# Shaping a minibinder for a nucleotidyltransferase domain-containing protein

The target, from an Actinomycetota bacterium, possibly one domain of the full protein: MDLRLVHPLFDRVRALELPPDTWVIFGSGPMIARGIIPLENDLDIMCLPATWDWARQFGPLDYLETEGVYVISIEDGAITLGTGWAYGDIDVPELITRADMIDGLPFAPLDAVVAYKKIAARPKDALHLKLIDDYLAAGHL

The starting binder, 67 residues long: MLTEEEKEKHIKFFEILMDGSFTIEDFEEIDGKEKILIYSKKDDEVFYIEAEYLKEIAERFYGVKLN

Predicted structure:
Amino acid sequence: MDLRLVHPLFDRVRALELPPDTWVIFGSGPMIARGIIPLENDLDIMCLPATWDWARQFGPLDYLETEGVYVISIEDGAITLGTGWAYGDIDVPELITRADMIDGLPFAPLDAVVAYKKIAARPKDALHLKLIDDYLAAGHL
Amino acid sequence: MLTEEEKEKHIKFFEILMDGSFTIEDFEEIDGKEKILIYSKKDDEVFYIEAEYLKEIAERFYGVKLN
């Protein structure tokens, strides 16, 4: 899999040189990397507190009202780094441990994405859940 | 810009995809991009997607051509 052909922001994430085994791509990224949904305009990263503190050098803080948290906003919000979201009690260390490595980048497992979207239950989450269901039913893992 | 025929294809495809739980309410141009206004029956809320987003989903995973 060549993620440069899927989403140009994946190369921008590599360029950050985040410490290995301390972060994971969450949100829409796992779906984009698997071709479940088309390109979106941003990528969300979850990381451990020490990596978050180190990454403060890459951009200002931004408050995500829908998620109820502050994130580091990189490239004008195209890439965000957080240590958690308000909904769903995200276990970031567990996500990092279970990461799916795709083209050398760590992605949250699809079951974690599904679990989060069922809790968030936003209208667009229902669309994403349907697409994930169809993807899995077609025999993809 | 989408033709009326293309709009109808989008509406029919999305109705089938979501088993009638969402309806397409409008097609609008916003910031130079064709957008689709979707109503969620469950949540009684609306949201936008890009028409290109739906077209790509239809073609890539369902083999359906919307334009």
């Amino acid at each position: 899999m060549d993620l440069r052909l899927v989403h140009p922001l994946f190369d921008r994430v590599r360029a950050l040189e985040l410490p290995p085994d301390t972060w994971v791509i969450f949100g829409s990224g796992p779906m984009i990397a698997r071709g479940i949904i088309p390109l979106e305009n941003d990528l969300d990263i979850m990381c451990l507190p020490a990596t978050w503190d180190w990454a403060r050098q890459f951009g200002p803080l931004d408050y995500l009202e829908t998620e109820g948290v502050y994130v580091i906003s990189i490239e004008d919000g195209a890439i965000t780094l957080g240590t958690g979201w308000a909904y769903g009690d995200i276990d970031v260390p567990e996500l990092i441990t279970r990461a799916d490595m795709i083209d050398g980048l760590p992605f949250a497992p699809l079951d974690a994405v599904v679990a989060y979207k069922k809790i968030a239950a936003r209208p667009k989450d229902a669309l994403h859940l349907k697409l994930i269901d169809d993807y899995l039913a077609a025999g993809h893992l | 810009m989408l033709t009326e025929e293309e709009k109808e294809k989008h509406i029919k495809f999305f109705e089938i995809l979501m088993d009638g739980s969402f309806t397409i309410e409008d097609f609008e141009e916003i910031d130079g991009k064709e957008k689709i206004l979707i109503y969620s029956k469950k949540d009684d809320e609306v949201f936008y997607i890009e028409a290109e987003y739906l077209k790509e989903i239809a073609e890539r995973f369902y083999g359906v051509k919307l334009n």

The target's site has a loop region, Gly35 to Glu40, and a helical region, Pro123 to Tyr135, where Leu127 and Leu131 lie among charged neighbors. All structures and binding outcomes here are computer predictions, not measurements.

## The target's loop and helix

Would p.Glu56Leu, in the binder's second helix, be a step backward? Yes, predicted binding worsens. Glu56 rests against target Pro38, and although leucine seems a natural partner for a proline ring, the mutant cannot be placed reliably, so its contacts offer no explanation.

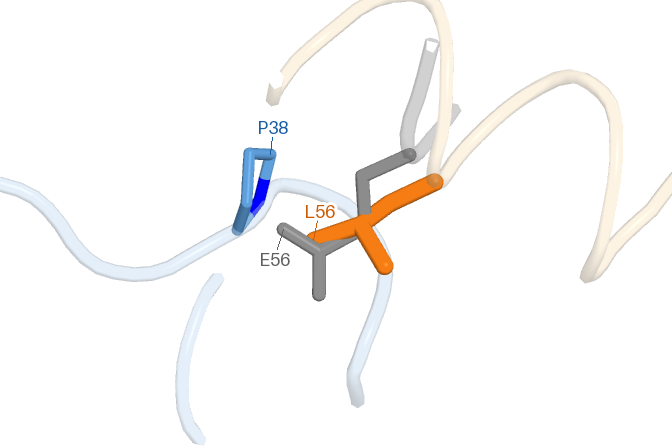
The p.Glu56Leu change beside target Pro38, with the old side chain gray, the new one orange and the target blue. These views use one predicted model apiece and draw its polar contacts as dashes; the text follows the consensus of the predictions, so the two can differ.

Is p.Met18Tyr with p.Ile57Phe likely to harm binding? Yes, the predicted harm is large. In the starting design, still the current lead, Met18 of the first helix touches target Leu127 and Lys130, while Ile57 of the second spans target Pro38 and Leu131. No dependable complex emerges. Aromatic rings may be too bulky here, though neither change is tested alone.

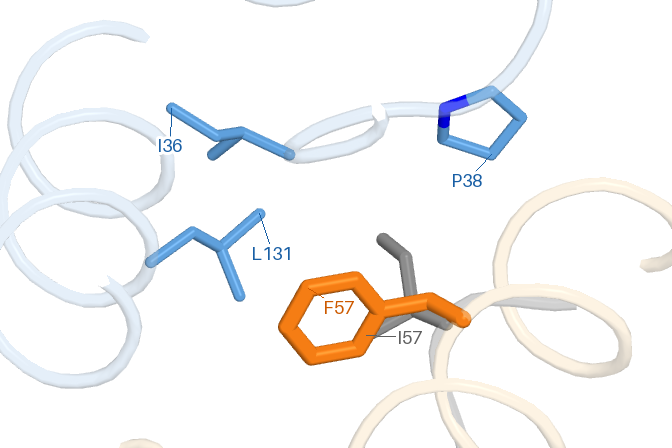
The p.Ile57Phe change, laid onto the earlier pose, with target Ile36, Pro38 and Leu131.

Will the target be bound less tightly after p.Phe22Met and p.Ser40His, in the first and second strands? No, more tightly, by prediction. Phe22 touches target Pro123 and Ala126, whereas flexible Met22 reaches Ala126 and Leu127. His40 gives up serine's contact with Pro123 and only grazes Ala126.

Elsewhere, binder Phe14 meets Leu127, the backbone of binder Leu17 hydrogen-bonds to Lys130, and binder Phe61 trades Gly35 for Tyr135, while binder Asp43 and Glu45 lose their packing against Pro123. Better burial of target Leu127 may explain the gain. Both changes enter the current lead.

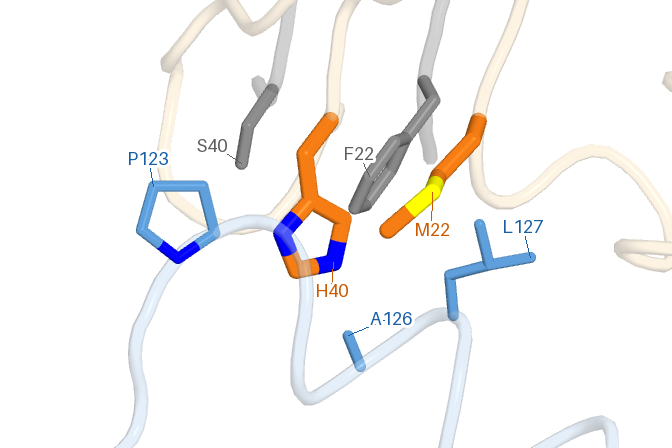
The p.Phe22Met and p.Ser40His changes with target Pro123, Ala126 and Leu127.

Does the p.Glu56Asp mutant gain or lose affinity? It loses predicted affinity. The shorter acid still touches target Pro38, and binder Glu45 even regains target Pro123, so the contacts do not explain the loss.

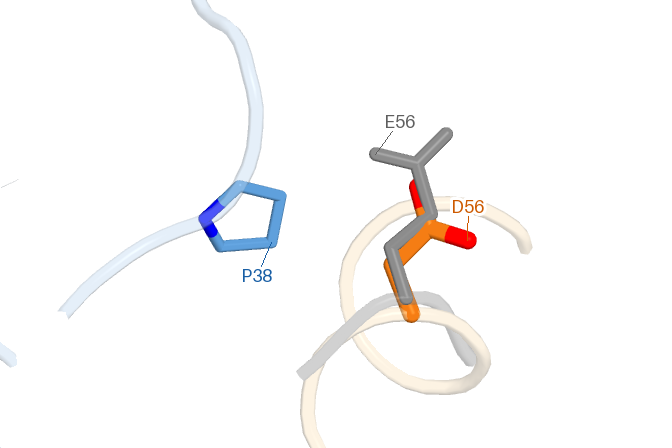
The p.Glu56Asp change beside target Pro38.

## Around target Leu131 and Asp134

Do p.Leu54Phe and p.Tyr62Phe, both in the second helix, strengthen or weaken the complex? They greatly weaken the modelled complex. Tyr62 lies against target Leu131 and hydrogen-bonds to Asp134. Phe62, lacking the hydroxyl, keeps neither contact, and binder Ile57 also leaves Leu131, although binder His40 settles against Ala126. Position 54 has no lasting target contact before or after, but a larger residue there could disturb the binder's own packing. Either change may be responsible.

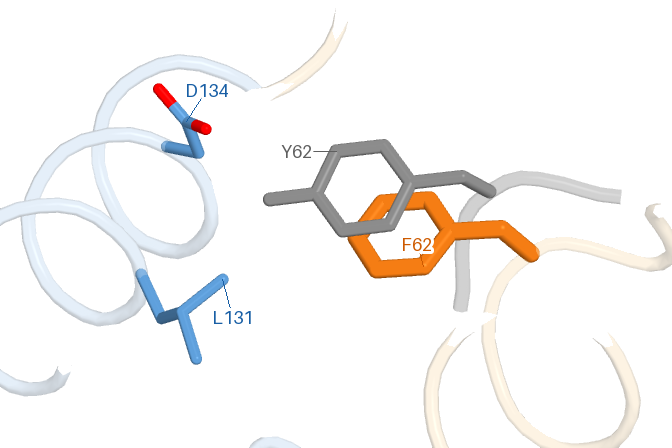
The p.Tyr62Phe change with target Leu131 and Asp134.

Would p.Leu17Asp set this binder back? Yes, computed binding worsens sharply. Leu17, in the first helix, covers target Leu131 while its backbone bonds to Lys130. The mutant finds no convincing position, plausibly because it puts a charge against a hydrophobic surface, near the target's acidic Asp134.

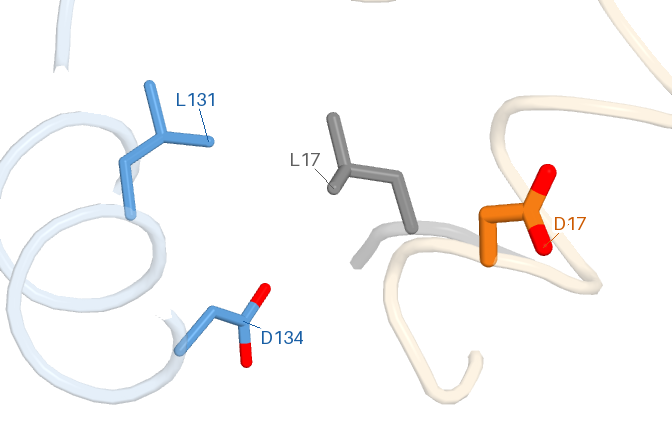
The p.Leu17Asp change with target Leu131 and Asp134.

## Across the two target regions

Is p.Tyr53Arg likely to be harmful? Yes, it is predicted to be very harmful. From the second helix, Tyr53 fits against target Ile37, Pro38, Glu40 and Lys124 and hydrogen-bonds to Glu40 and His128, linking loop and helix. Arginine could in principle pair with Glu40, yet no reliable arrangement appears, suggesting that charge cannot replace the ring and its hydroxyl.

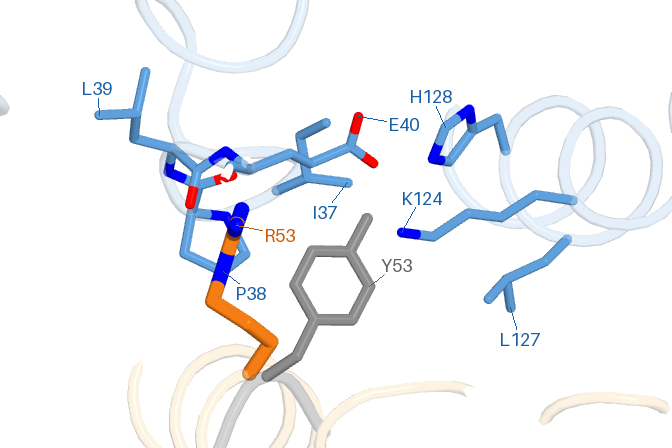
The p.Tyr53Arg change, laid onto the earlier pose, near target Ile37, Pro38, Glu40, Lys124 and His128.

Will the target be held less tightly after p.Met18Ile, p.Glu45Ala and p.Glu56Lys? Yes, far less tightly in the prediction. Met18 lies along target Leu127 and Lys130, Glu45 of the third strand just brushes Pro123, and Glu56 meets Pro38. The mutant's placement is uncertain. Branched isoleucine may lack methionine's reach, but the two charge changes could also matter.

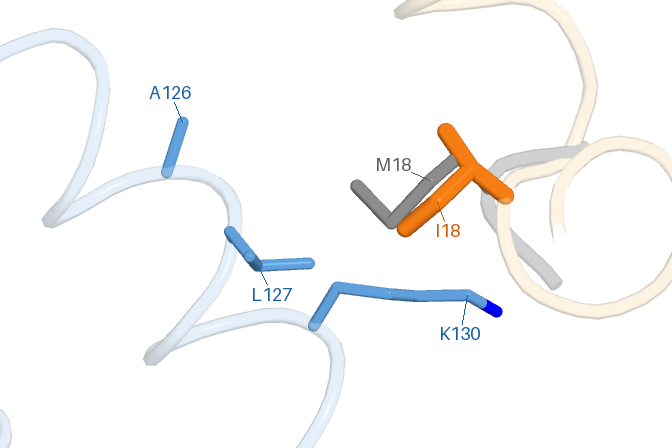
The p.Met18Ile change with target Ala126, Leu127 and Lys130.

Does a mutant carrying p.Leu17Trp and p.Phe47Tyr gain or lose affinity? It is expected to lose a great deal. Leu17 sits on target Leu131, and Phe47, in the third strand, on target Pro123 and Lys124. Both replacements add bulk, so crowding is possible, but there is no trustworthy complex to confirm it.

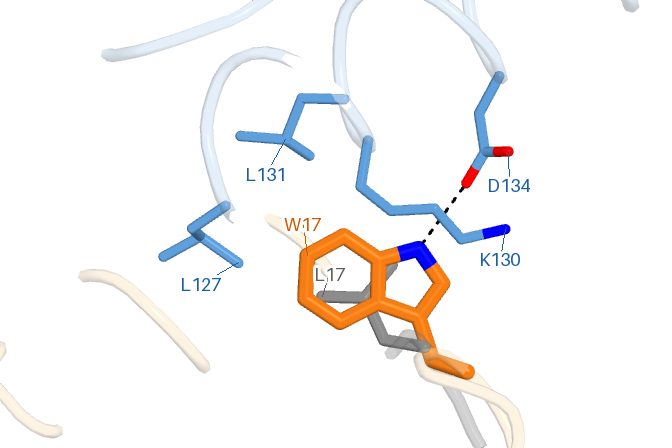
The p.Leu17Trp change with target Leu127, Lys130, Leu131 and Asp134.

## The ends of the helical region

Does p.Tyr62Leu strengthen or weaken the complex? It strengthens the predicted complex and joins the current lead. Leu62 keeps none of tyrosine's contacts with target Leu131 and Asp134, and binder Ile57 and Phe61 release Leu131 and Tyr135, respectively. In exchange, binder Asp19 forms a salt bridge with target Lys130, and binder Arg60 hydrogen-bonds to the backbone of target Leu5. The benefit seems indirect, perhaps from a shift in how the binder sits, and the bond to Asp134 appears dispensable.

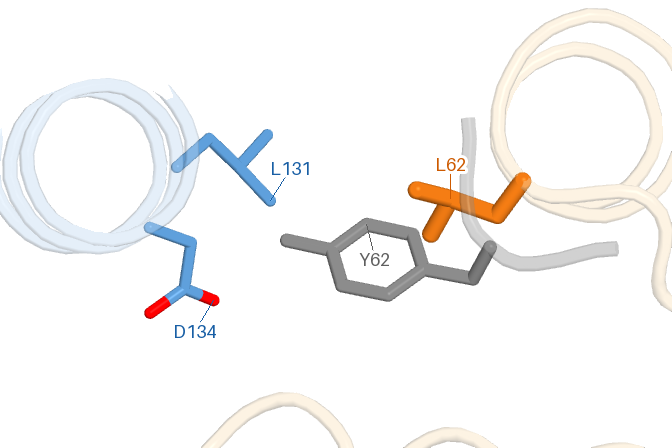
The p.Tyr62Leu change with target Leu131 and Asp134.

Would p.Phe47Leu be a step backward? Yes, a large one for predicted binding. In the current lead, Phe47 covers target Pro123, Lys124 and Leu127. With leucine, the binder has no well-defined seat, probably because the smaller side chain cannot supply the ring's broad, flat surface.

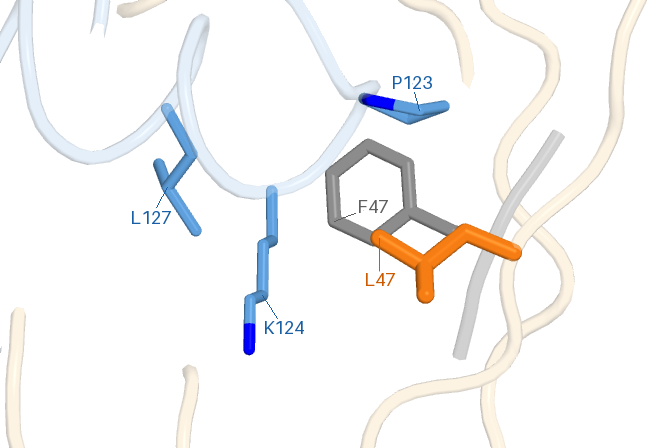
The p.Phe47Leu change with target Pro123, Lys124 and Leu127.

## The second helix against the target's loop

Are p.Tyr53Ile, p.Arg60Gly and p.Phe61Met likely to harm binding? Yes, severely, as computed. They replace Tyr53, with its bonds to target Glu40 and His128; Arg60, which bonds to the backbone of target Leu5 and Val6; and Phe61, which lies over target Gly35, Ile37 and Pro38. Glycine may also loosen the helix. No clear binding mode remains, and the blame cannot be divided.

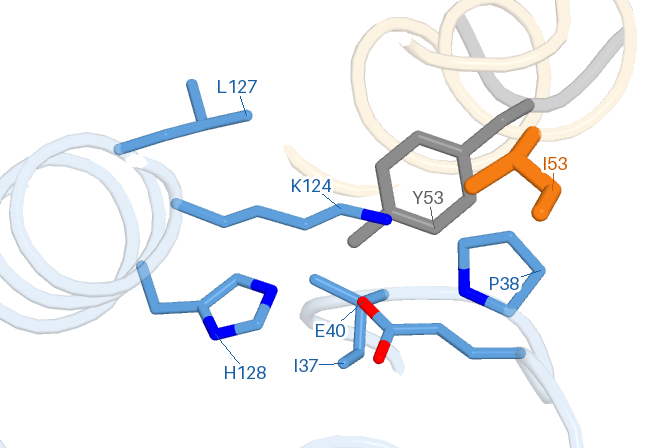
The p.Tyr53Ile change, laid onto the earlier pose, near target Ile37, Pro38, Glu40 and His128.

Will the target be bound less tightly after p.Tyr53Ile with p.Arg60Gln? Yes, much less tightly, by prediction. Phe61 is kept and glutamine suits a helix, yet the complex is again unresolved. Losing Tyr53's packing and hydrogen bonds is the likely shared cause, although both mutants also remove Arg60.

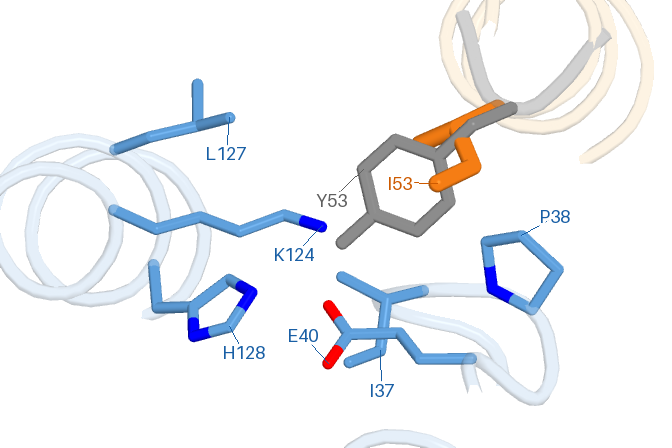
The p.Tyr53Ile change in this mutant, overlaid on the earlier pose, near target Pro38, Glu40, Lys124 and His128.

Does the combination of p.Glu56Leu, p.Phe61Arg and p.Leu62Tyr gain or lose affinity? It gains predicted affinity, and all three changes pass into the current lead. Leu56 keeps the contact with target Pro38. Where Phe61 simply lies on the loop, Arg61 touches target Ile36 and hydrogen-bonds to the backbones of Ile36 and Leu131. The restored Tyr62 recovers Leu131 and its bond to Asp134, and binder Ile57 returns to Leu131. Binder Asp19 loses its salt bridge, and binder Phe47 leaves Leu127.

Arginine's long reach and several hydrogen-bond donors may help by tying both target regions together, but its effect is not isolated. Notice that p.Glu56Leu, unfavorable alone in the starting design, is accommodated in this company.

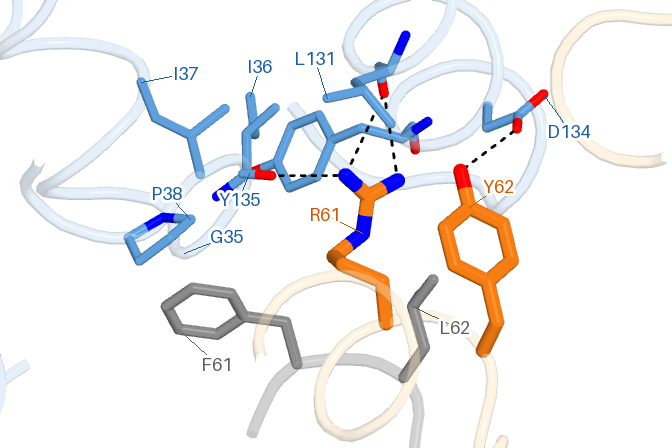
The p.Phe61Arg and p.Leu62Tyr changes near target Ile36, Pro38, Leu131 and Asp134.

## Around target Leu127

Do p.Leu17Ala and p.Phe47His strengthen or weaken the complex? They weaken the modelled complex greatly, leaving its geometry in doubt. Alanine shortens the side chain covering target Leu131, while histidine brings a smaller, polar ring to target Pro123 and Lys124. Either could cost hydrophobic contact.

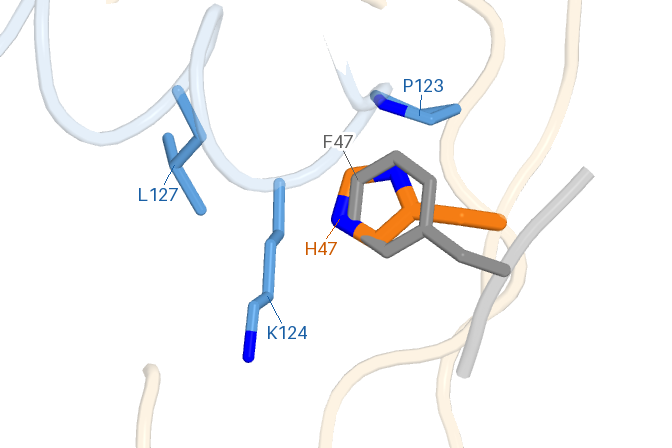
The p.Phe47His change with target Pro123, Lys124 and Leu127.

Would p.Met18Arg be a step backward for this binder? Yes, predicted binding falls steeply. Met18 lies against target Leu127 and Lys130, and the mutant cannot be positioned with any certainty. Arginine is also long and flexible, but its positive charge probably suits neither the leucine nor the lysine.

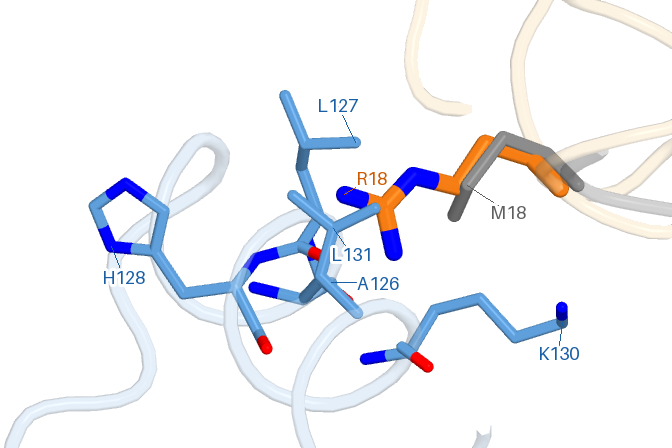
The p.Met18Arg change, laid onto the earlier pose, near target Leu127, Lys130 and Leu131.

## The whole interface

The best design carries p.Phe22Met, p.Ser40His, p.Glu56Leu and p.Phe61Arg. It is predicted to bind far better than the start, with a confidently modelled interface.

Its sequence: MLTEEEKEKHIKFFEILMDGSMTIEDFEEIDGKEKILIYHKKDDEVFYIEAEYLKLIAERRYGVKLN

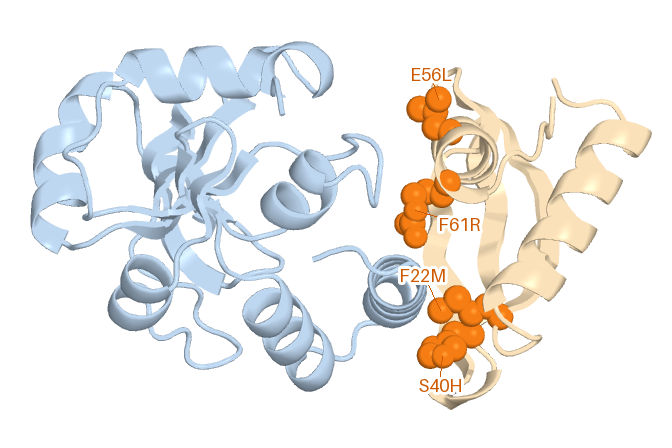
The final complex, with the target pale blue, the binder pale orange and side chains that differ from the start as orange spheres.

The predictions favor hydrophobic cover for target Leu127 and Leu131, supplied by binder Phe14, Leu17, Met18, Met22 and Ile57. They also favor phenylalanine at binder position 47, over target Pro123 and Lys124, and tyrosine at 53, between the target's loop and His128. Positions 56, 61 and 62 seem to depend on context. Their best combination here is leucine against target Pro38, arginine bonding to the target backbone, and tyrosine reaching Asp134, although leucine at 62 is favored in an earlier setting.

The predictions argue against aspartate at 17, arginine at 18 or 53, leucine at 47 and aspartate at 56. Larger aromatics at 17, 18, 54 and 57 also look unfavorable, but that evidence comes only from mutants with more than one change.